User: The target is the carrier domain of surfactin synthase subunit 2 from Bacillus subtilis, and the binder is an antibody Fv.
Target sequence: APETALEESLCRIWQKTLGIEAIGIDDNFFDLGGHSLKGMMLIANIQAELEKSVPLKALFEQPTVRQLAAYMEASA
Starting heavy- and light-chain sequences: VH: EVKLVESGGGLVQPGGSLRLSCATSGFTIDKYIMAWVRQPPGKALEWLAFIVAVGGVDTTDYSASVKGRFTISRDNSQSILYLQMNTLRAEDSATYYCARFSVDDLEDRYWGQGTLVTVSA VL: QVLMTQTPLSLPVSLGDQASISCRSSQSVLNSYGDNLLEWYLQKPGQSPKLLIYKASNRASGVPDRFSGSGSGTDFTLKISRVEAEDLGVYYCFQELYWSLTFGGGTKLEIK

Here is the predicted structure of the unmutated complex.
């Protein structure tokens, strides 16, 4: 379950990008059917909705909502 | 008919700059992932950069080989994709292709004919 | 970083021969849904690359059935059952699972 507003937002973006209904904050993007092109869409949705720039490489290194949220907070 | 046509290649000295254009037709450029890929003479293809739009906002990223030197951009009203190349090096000599990729249709891959860039003293 | 290794680098054939081209990735390109995110392209001289195979084994529209892709995980093969003159050129594999989108080094199919 999401624990912060950022994690809640990322869960919604994950669901939108992957077209899935249920996601946990420790679910790996690539285990849910993600790949490079969907990852590009994910970071584009993050940019559009949250006004945050996330490198595609960061998603591959931090592929869960919890991990990426922490990355984004540390990088701010 | 989907069509991509690159232009702007040529001879340039090391340290120089060049802007490539990719004129597109037959589709709405901001509804697709657009990319630049290059091929040095006699060598493999190399992915360089992508741009995608969501909500009127562009998102871009780059391969390590060109990050900080190259900039991908687009003009949606004219349906043109650009690659601004700065601080050019001999190893940047290649044919440069623009390409369209669909996330939802994995066989939807369109490429232009390429434009040659030669970096030499 | 994912390395894509193709063998052979050059494959001389006679028309009508069977041809077999190998692609090995340094990391598995099989996703959790069982899809191998690997493509094969043909680039004829002076032309842009054209997609032949997606998801390792699915022929793109208009690609003759003499082309077939197989393999999973790290080892992939493209086969041409009866080579025709229009099949000559350089073949590239391409992975799209990882962020460092990567082409193989290419295999040139040429006449003996």
């Amino acid at each position: 379950a999401p624990e912060t507003a950022l994690e809640e937002s990322l869960c919604r973006i994950w669901q939108k990008t992957l077209g899935i209904e249920a996601i946990g904050i420790d679910d790996n993007f690539f285990d849910l059917g993600g790949h490079s092109l969907k990852g590009m869409m994910l970071i584009a949705n993050i940019q559009a909705e949250l006004e945050k720039s996330v490198p595609l490489k960061a998603l591959f290194e931090q592929p869960t909502v919890r991990q990426l949220a922490a990355y984004m907070e540390a990088s701010a | 008919e989907v069509k991509l046509v690159e232009s702007g290649g040529g001879l340039v000295q090391p340290g120089g700059s060049l802007r490539l254009s990719c004129a597109t037709s037959g589709f709405t450029i901001d509804k697709y992932i657009m990319a630049w890929v290059r091929q040095p003479p006699g060598k493999a293809l190399e992915w360089l950069a992508f741009i995608v739009a969501v909500g009127g906002v562009d998102t871009t990223d780059y391969s390590a080989s060109v990050k900080g030197r190259f900039t991908i951009s687009r003009d949606n009203s004219q349906s043109i994709l650009y690659l601004q190349m700065n601080t050019l090096r001999a190893e940047d000599s290649a044919t440069y292709y623009c390409a369209r990729f669909s996330v939802d249709d994995l066989e939807d891959r369109y490429w232009g004919q390429g434009t040659l860039v030669t970096v030499s003293a | 970083q994912v390395l894509m290794t193709q063998t052979p680098l050059s494959l001389p054939v006679s028309l009508g021969d069977q041809a077999s081209i190998s692609c090995r990735s340094s990391q598995s390109v099989l996703n959790s849904y069982g899809d191998n995110l690997l493509e094969w392209y043909l680039q004829k001289p002076g032309q842009s690359p054209k997609l032949l195979i997606y998801k390792a084994s699915n022929r793109a529209s208009g690609v003759p059935d003499r082309f077939s892709g197989s393999g999973s995980g790290t080892d992939f093969t493209l086969k041409i059952s009866r080579v025709e003159a229009e099949d000559l050129g350089v073949y590239y594999c391409f992975q799209e699972l990882y962020w460092s989108l990567t082409f193989g080094g290419g295999t040139k199919l040429e006449i003996k």
All the structures and binding effects discussed here are computed predictions; none has been measured.
The first step pairs two substitutions in light-chain CDR-L3, E96H and W99Y, numbering sequentially along each chain. Glu96 hydrogen-bonds to the target's Ser36 through its backbone, and Trp99 packs against target Leu56, Lys57 and Phe60. What happens?

Model: The pair is predicted to boost binding, so both substitutions enter the baseline. His96 keeps the backbone bonds and adds packing on target His35 and Leu37, while Tyr99 covers the same three residues as Trp99. A likely reason is that histidine's ring offers a contact surface that glutamate lacks.

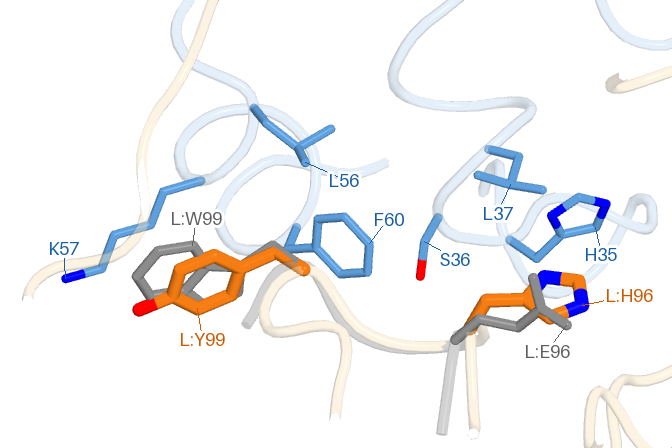
Light-chain E96H and W99Y beside target His35, Ser36, Leu37, Leu56, Lys57 and Phe60, with old side chains in gray, new ones in orange and target residues in blue. The close-ups each come from a single predicted structure, whose polar contacts are dashed; only those that persist from model to model count as bonds in the text.

User: Next come light-chain S32W in CDR-L1 and L101W in CDR-L3. Ser32 touches target Asp31 and hydrogen-bonds to its backbone; Leu101 packs on target Ser36 and Met40. Do two tryptophans help?

Model: The calculation strongly disfavors them, and the baseline stays put. Trp101 gains a hydrogen bond to Ser36 and packing on Leu37, but Trp32 loses the bond to Asp31. Elsewhere, heavy-chain Trp47 loses Met40 and light-chain His96 loses His35. Perhaps so much added bulk disturbs the surrounding fit, though the two changes can't be separated.

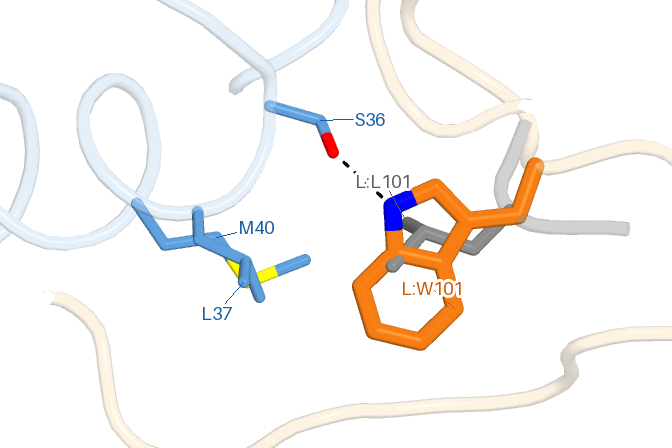
Light-chain L101W with target Ser36, Leu37 and Met40.

User: What about heavy-chain R109Y in CDR-H3 with light-chain Y98I in CDR-L3? Arg109 only grazes target Leu37, and Tyr98 makes a backbone hydrogen bond to Ser36.

Model: This step is expected to reduce affinity greatly, so neither substitution is kept. Tyr109 does pack on Leu37, but Ile98 loses the backbone bond and just brushes Phe60. Heavy-chain Val52 and Val57 and light-chain His96 each lose a contact too. The lost bond may contribute, but the pairing hides which substitution matters more.

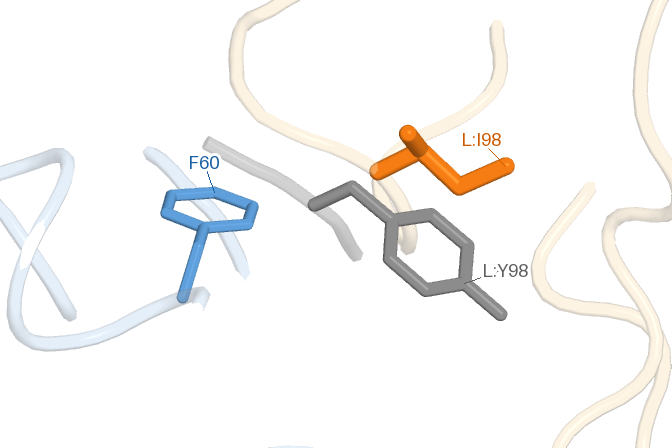
Light-chain Y98I near target Phe60, with the old binder laid onto the new pose.

User: The next pair is heavy-chain V52M in CDR-H2 and light-chain L101V in CDR-L3. Val52 packs on target Met41 and Ala44, Leu101 on Ser36 and Met40. Both new residues are still hydrophobic.

Model: Even so, the pair is predicted to diminish binding severely, and the baseline is unchanged. Met52 touches the same two residues as valine did. Val101 loses Met40 and has only marginal contact with Ser36, probably because its side chain is shorter. That is a visible loss, but it seems small for so large a drop.

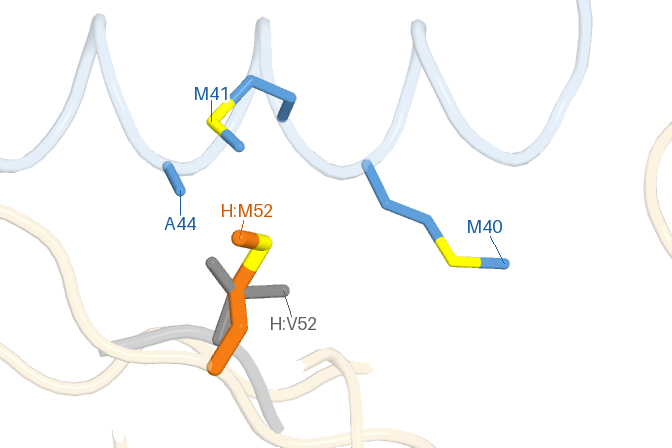
Heavy-chain V52M with target Met40, Met41 and Ala44.

User: Now S32G and Y33N, neighbors in light-chain CDR-L1. Ser32 still has its packing and hydrogen bond at Asp31. Tyr33 packs on target Leu32 and Gly33 and hydrogen-bonds to the backbone of Leu32. Isn't that a lot to remove?

Model: It is, yet the calculation favors the pair, and both substitutions join the baseline. Gly32 forms a backbone-to-backbone hydrogen bond with target Phe30, and Asn33 still packs on Gly33. Nearby, light-chain Asn31 now hydrogen-bonds to the backbones of Gly33 and Gly34. Smaller side chains may let this loop settle closer to the target's glycines.

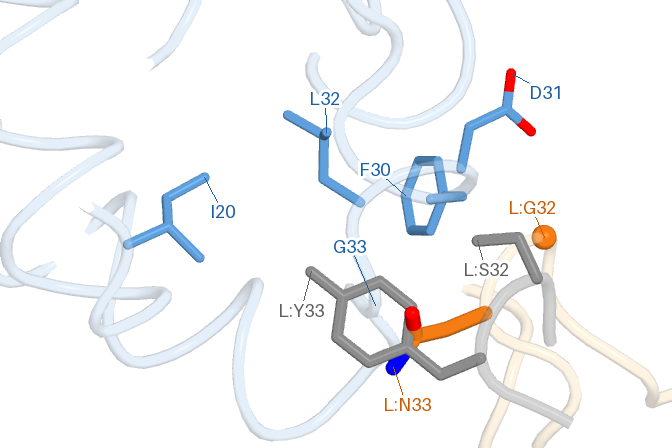
Light-chain S32G and Y33N with target Ile20, Phe30, Asp31, Leu32 and Gly33.

User: Then heavy-chain T59Y in CDR-H2 and light-chain Y99F in CDR-L3. Thr59 packs on target Ile43 and Ala44; Tyr99 covers Leu56, Lys57 and Phe60.

Model: Together they are expected to reduce affinity, so the baseline keeps Thr59 and Tyr99. On paper Tyr59 looks generous: it adds packing on Gln47 and hydrogen bonds to the backbones of Val54 and Leu56. Phe99 gives up Lys57 but gains Met40 and a backbone bond to Ser36, while His96 loses one of its own bonds there. The contact list doesn't explain the decline.

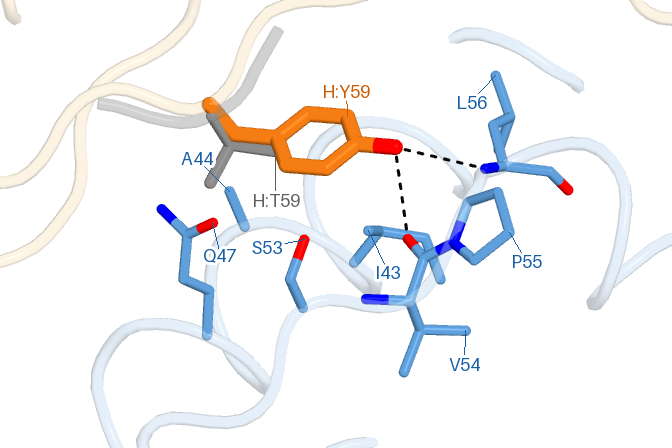
Heavy-chain T59Y with target Ile43, Ala44, Gln47, Ser53, Val54, Pro55 and Leu56.

User: Light-chain Y98H and L101P, both in CDR-L3, are next. Tyr98 offers its backbone bond to Ser36, and Leu101 its packing on Ser36 and Met40.

Model: Here the prediction hardly moves, and the baseline stands. His98 loses the backbone bond, keeping slight contact with Ser36 and Phe60; Pro101 retains Met40 but not Ser36. Heavy-chain Phe50 picks up Leu56 and Val52 picks up Met40, while Val103 drops Met41. These gains and losses may roughly cancel.

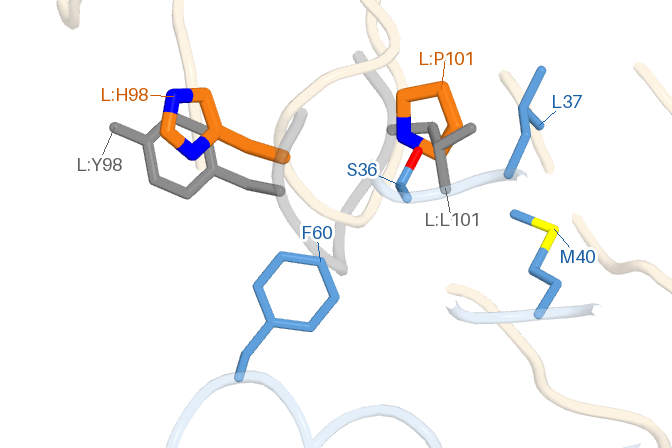
Light-chain Y98H and L101P with target Ser36, Leu37, Met40 and Phe60.

User: Heavy-chain V52K puts a charge in CDR-H2, where Val52 packs on Met41 and Ala44. It comes with S102T in CDR-H3, where Ser102 grazes Leu37. Does the charge hurt?

Model: Not noticeably: the calculation rates the pair level with the baseline, which is retained. Lys52 still packs on Met41 and Ala44, and Thr102 grazes Leu37 just as serine did. The carbon chain of lysine can probably stand in for valine against these nonpolar neighbors.

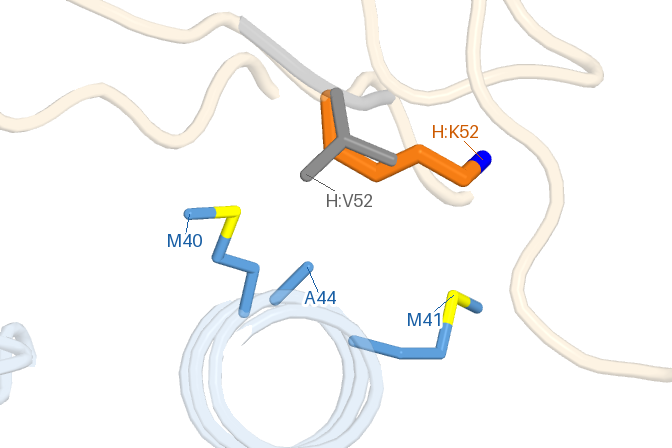
Heavy-chain V52K with target Met40, Met41 and Ala44.

User: In the light chain, G32P changes CDR-L1 and Y99F returns in CDR-L3. Gly32 has the backbone bond with Phe30, and Tyr99 packs on Leu56, Lys57 and Phe60.

Model: This combination is predicted to diminish binding and is not carried forward. Pro32 packs on Phe30 and Asp31 but loses the backbone bond. Phe99 forms a backbone bond to Ser36 but no longer reaches Lys57, and His96 loses both a bond to Ser36 and its packing on Leu37. Proline's rigidity may suit this loop less well than glycine, though Y99F could share the blame.

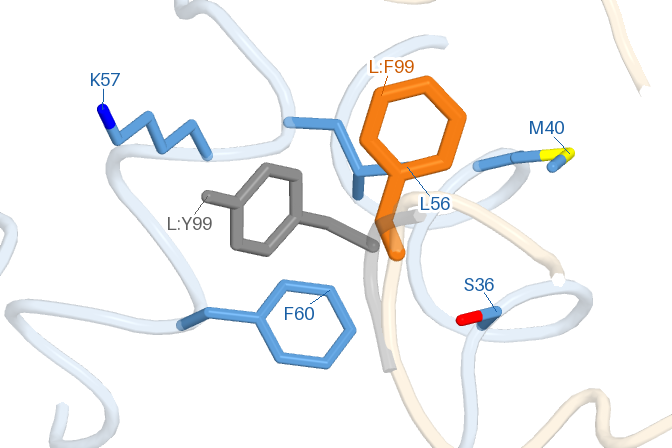
Light-chain Y99F with target Ser36, Met40, Leu56, Lys57 and Phe60.

User: What do heavy-chain S102L in CDR-H3 and light-chain L97F in CDR-L3 do? Ser102 grazes Leu37. Leu97 packs on His35 and makes a backbone hydrogen bond to Ser36.

Model: No real change is predicted, so the baseline remains. Leu102 has no lasting contact with the target. Phe97 keeps His35, adds Phe30 and still bonds to Ser36 through its backbone, while His96 loses one such bond. The larger aromatic ring seems to be tolerated, its extra packing perhaps offset by that loss.

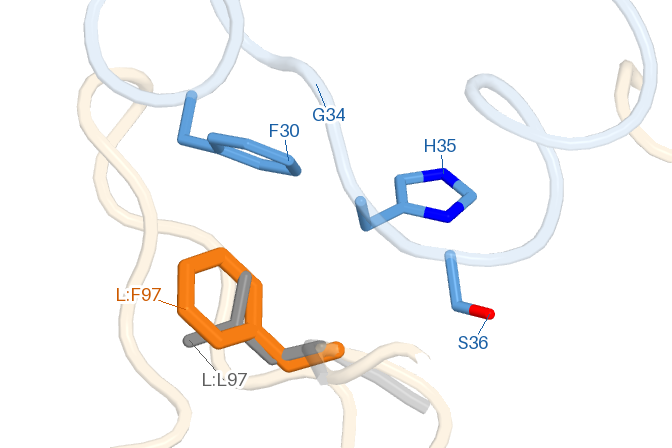
Light-chain L97F with target Phe30, Gly34, His35 and Ser36.

User: Now heavy-chain V54P in CDR-H2 with light-chain Y98A in CDR-L3. Val54 packs on target Ala48, and Tyr98 contributes its backbone bond to Ser36.

Model: This pair is expected to enhance affinity, and both substitutions become part of the baseline. Pro54 packs on Met41, Ala44 and Asn45 instead of Ala48, and Ala98 preserves the backbone bond. Heavy-chain Phe50 gains Leu56, although heavy-chain Asp61 loses its hydrogen bond to that residue's backbone. The broader nonpolar packing at Pro54 is a plausible source of the gain, but the step doesn't isolate it.

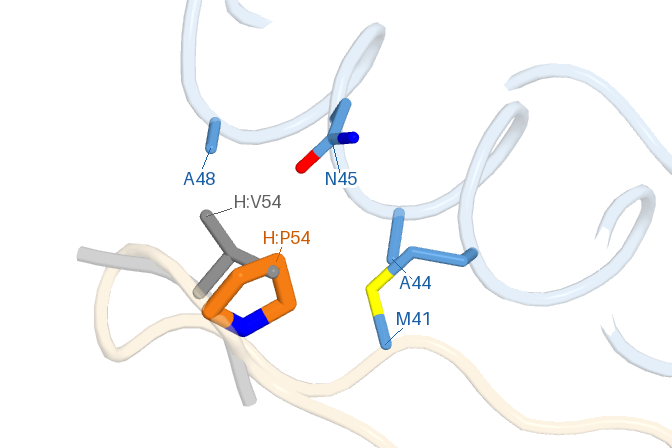
Heavy-chain V54P with target Met41, Ala44, Asn45 and Ala48.

User: Light-chain H96Q and L97K alter adjacent CDR-L3 positions. His96 now packs on His35 and Leu37 and hydrogen-bonds to His35, besides its backbone bonds to Ser36. Leu97 packs on His35 and has its own backbone bond to Ser36.

Model: The calculation disfavors the change, and His96 and Leu97 stay. All the backbone bonds to Ser36 survive, and Gln96 still packs on Leu37, but both residues lose their contact with His35. Swapping a ring and a nonpolar side chain for two more polar, flexible ones probably weakens the packing there.

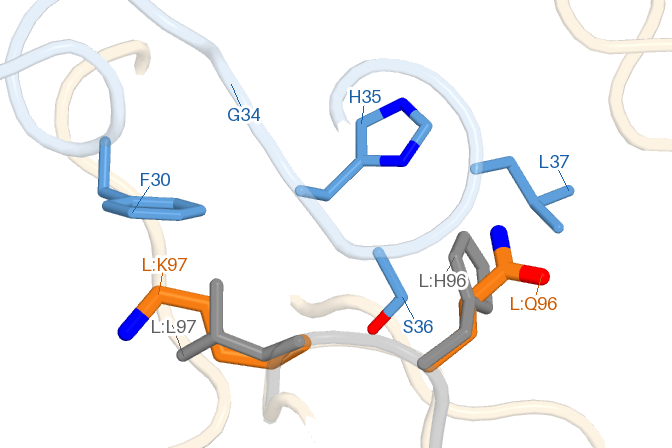
Light-chain H96Q and L97K with target Phe30, Gly34, His35, Ser36 and Leu37.

User: T59Y comes back in heavy-chain CDR-H2, this time with R109F in CDR-H3. Thr59 packs on Ile43 and Ala44, and Arg109 just grazes Leu37.

Model: A large loss of binding is predicted, and the baseline holds. Tyr59 keeps its packing and hydrogen-bonds to the backbone of Leu56; Phe109 packs on Leu37. Across the interface, however, His96 loses its bond to His35 and one to Ser36, and Leu97 loses its bond to Ser36. Two bulky rings may shift the light chain's grip, but neither can be singled out.

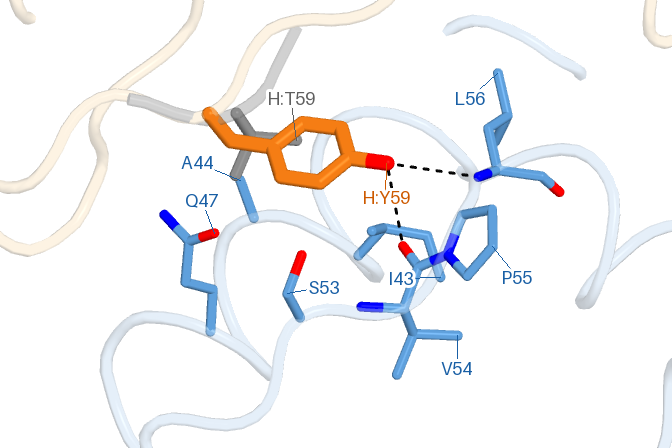
Heavy-chain T59Y with target Ile43, Ala44, Gln47, Ser53, Val54, Pro55 and Leu56.

User: Two heavy-chain CDR-H3 substitutions follow, V103M and R109Y. Val103 packs on target Leu37, Lys38 and Met41; Arg109 grazes Leu37.

Model: The pair is predicted to diminish binding, so it is dropped. Met103 touches the same three residues, and Tyr109 grazes Leu37 much as arginine did. The contacts offer no explanation for the loss.

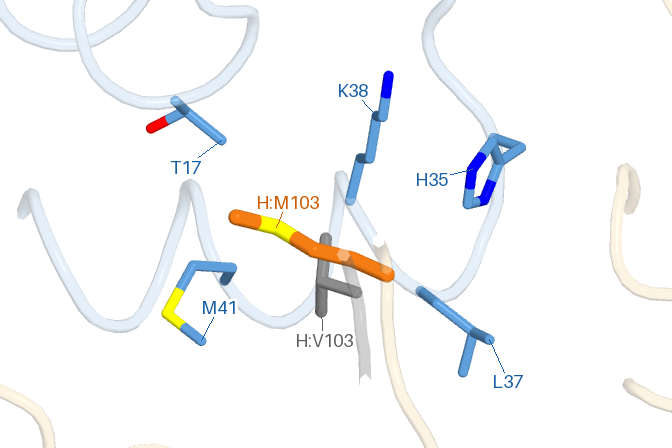
Heavy-chain V103M with target Thr17, His35, Leu37, Lys38 and Met41.

User: What about heavy-chain I33T in CDR-H1 and light-chain Y99I in CDR-L3? Ile33 packs on Leu37 and Met40, Tyr99 on Leu56, Lys57 and Phe60.

Model: They are expected to reduce affinity, leaving the baseline as it was. Ile99 keeps all three contacts, but Thr33 barely meets Leu37 and loses Met40. Heavy-chain Trp47 also loses Met40, and Phe50 loses Leu56. A smaller, more polar side chain at position 33 probably suits this greasy patch poorly, though losing the ring at 99 may matter as well.

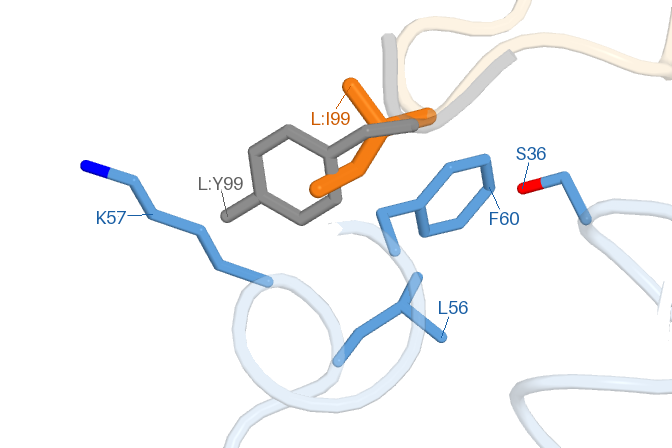
Light-chain Y99I with target Ser36, Leu56, Lys57 and Phe60.

User: And heavy-chain V57T with T59I, both in CDR-H2? Val57 packs on Gln47, Thr59 on Ile43 and Ala44.

Model: The prediction is about even, and the baseline is kept. Thr57 still packs on Gln47; Ile59 keeps Ala44 and exchanges Ile43 for Gln47. Heavy-chain Val52 gains Ala44 while Trp47 loses Met40. This edge seems to accept either polar or nonpolar side chains of modest size.

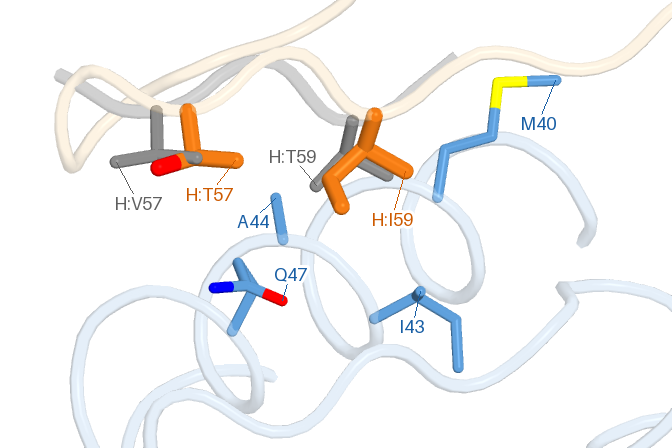
Heavy-chain V57T and T59I with target Met40, Ile43, Ala44 and Gln47.

User: Which design is best overall, and how does it compare with the start?

Model: The best is the baseline set by V54P and Y98A. It carries heavy-chain V54P and light-chain S32G, Y33N, E96H, Y98A and W99Y, and its predicted binding is far better than the starting design's.
Final heavy- and light-chain sequences: VH: EVKLVESGGGLVQPGGSLRLSCATSGFTIDKYIMAWVRQPPGKALEWLAFIVAPGGVDTTDYSASVKGRFTISRDNSQSILYLQMNTLRAEDSATYYCARFSVDDLEDRYWGQGTLVTVSA VL: QVLMTQTPLSLPVSLGDQASISCRSSQSVLNGNGDNLLEWYLQKPGQSPKLLIYKASNRASGVPDRFSGSGSGTDFTLKISRVEAEDLGVYYCFQHLAYSLTFGGGTKLEIK

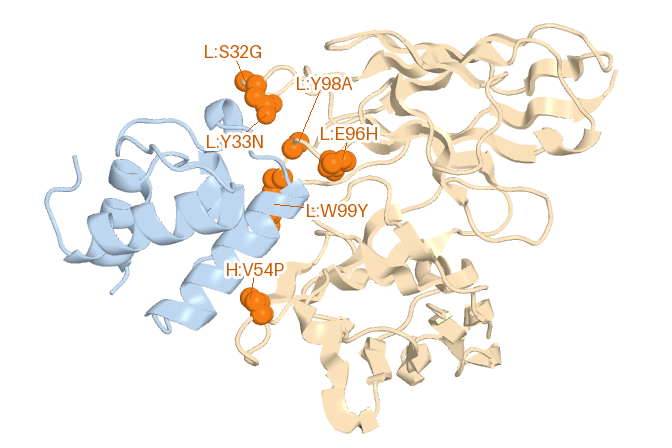
The whole final complex, with the target in pale blue, the binder in pale orange and the side chains that differ from the start as orange spheres.

User: So what does this target want from a binder?

Model: The predictions favor a nonpolar heavy-chain face over target Leu37, Met40, Met41 and Ala44. Ile33, Trp47, Phe50, Val52, Pro54 and Val103 supply it. Position 33 probably needs a nonpolar side chain, and compact Pro54 came with a gain. Position 52 tolerates lysine, while methionine at 52 or 103 appeared only in losing pairs. Positions 57 and 59 accept modest side chains, but tyrosine at 59 accompanied a loss both times.

The light chain should grip the loop from Gly33 to Ser36. Small residues at 32 and 33 are favored, with Asn31 bonding to the glycine backbones. His96 suits His35 and Leu37, and position 97 does well with leucine or phenylalanine. Position 98 needs no large side chain: alanine keeps the backbone bond to Ser36. Tyr99 covers Leu56, Lys57 and Phe60, and each replacement tried for it sat in a losing pair. At 101, leucine is the safe choice, though proline came out even.

What to avoid, with the caution that paired substitutions demand, is tryptophan at light-chain 32 and 101, aromatic residues at heavy-chain 109, and the loss of packing on His35. Added contacts alone are a poor guide, since several losing steps gained some.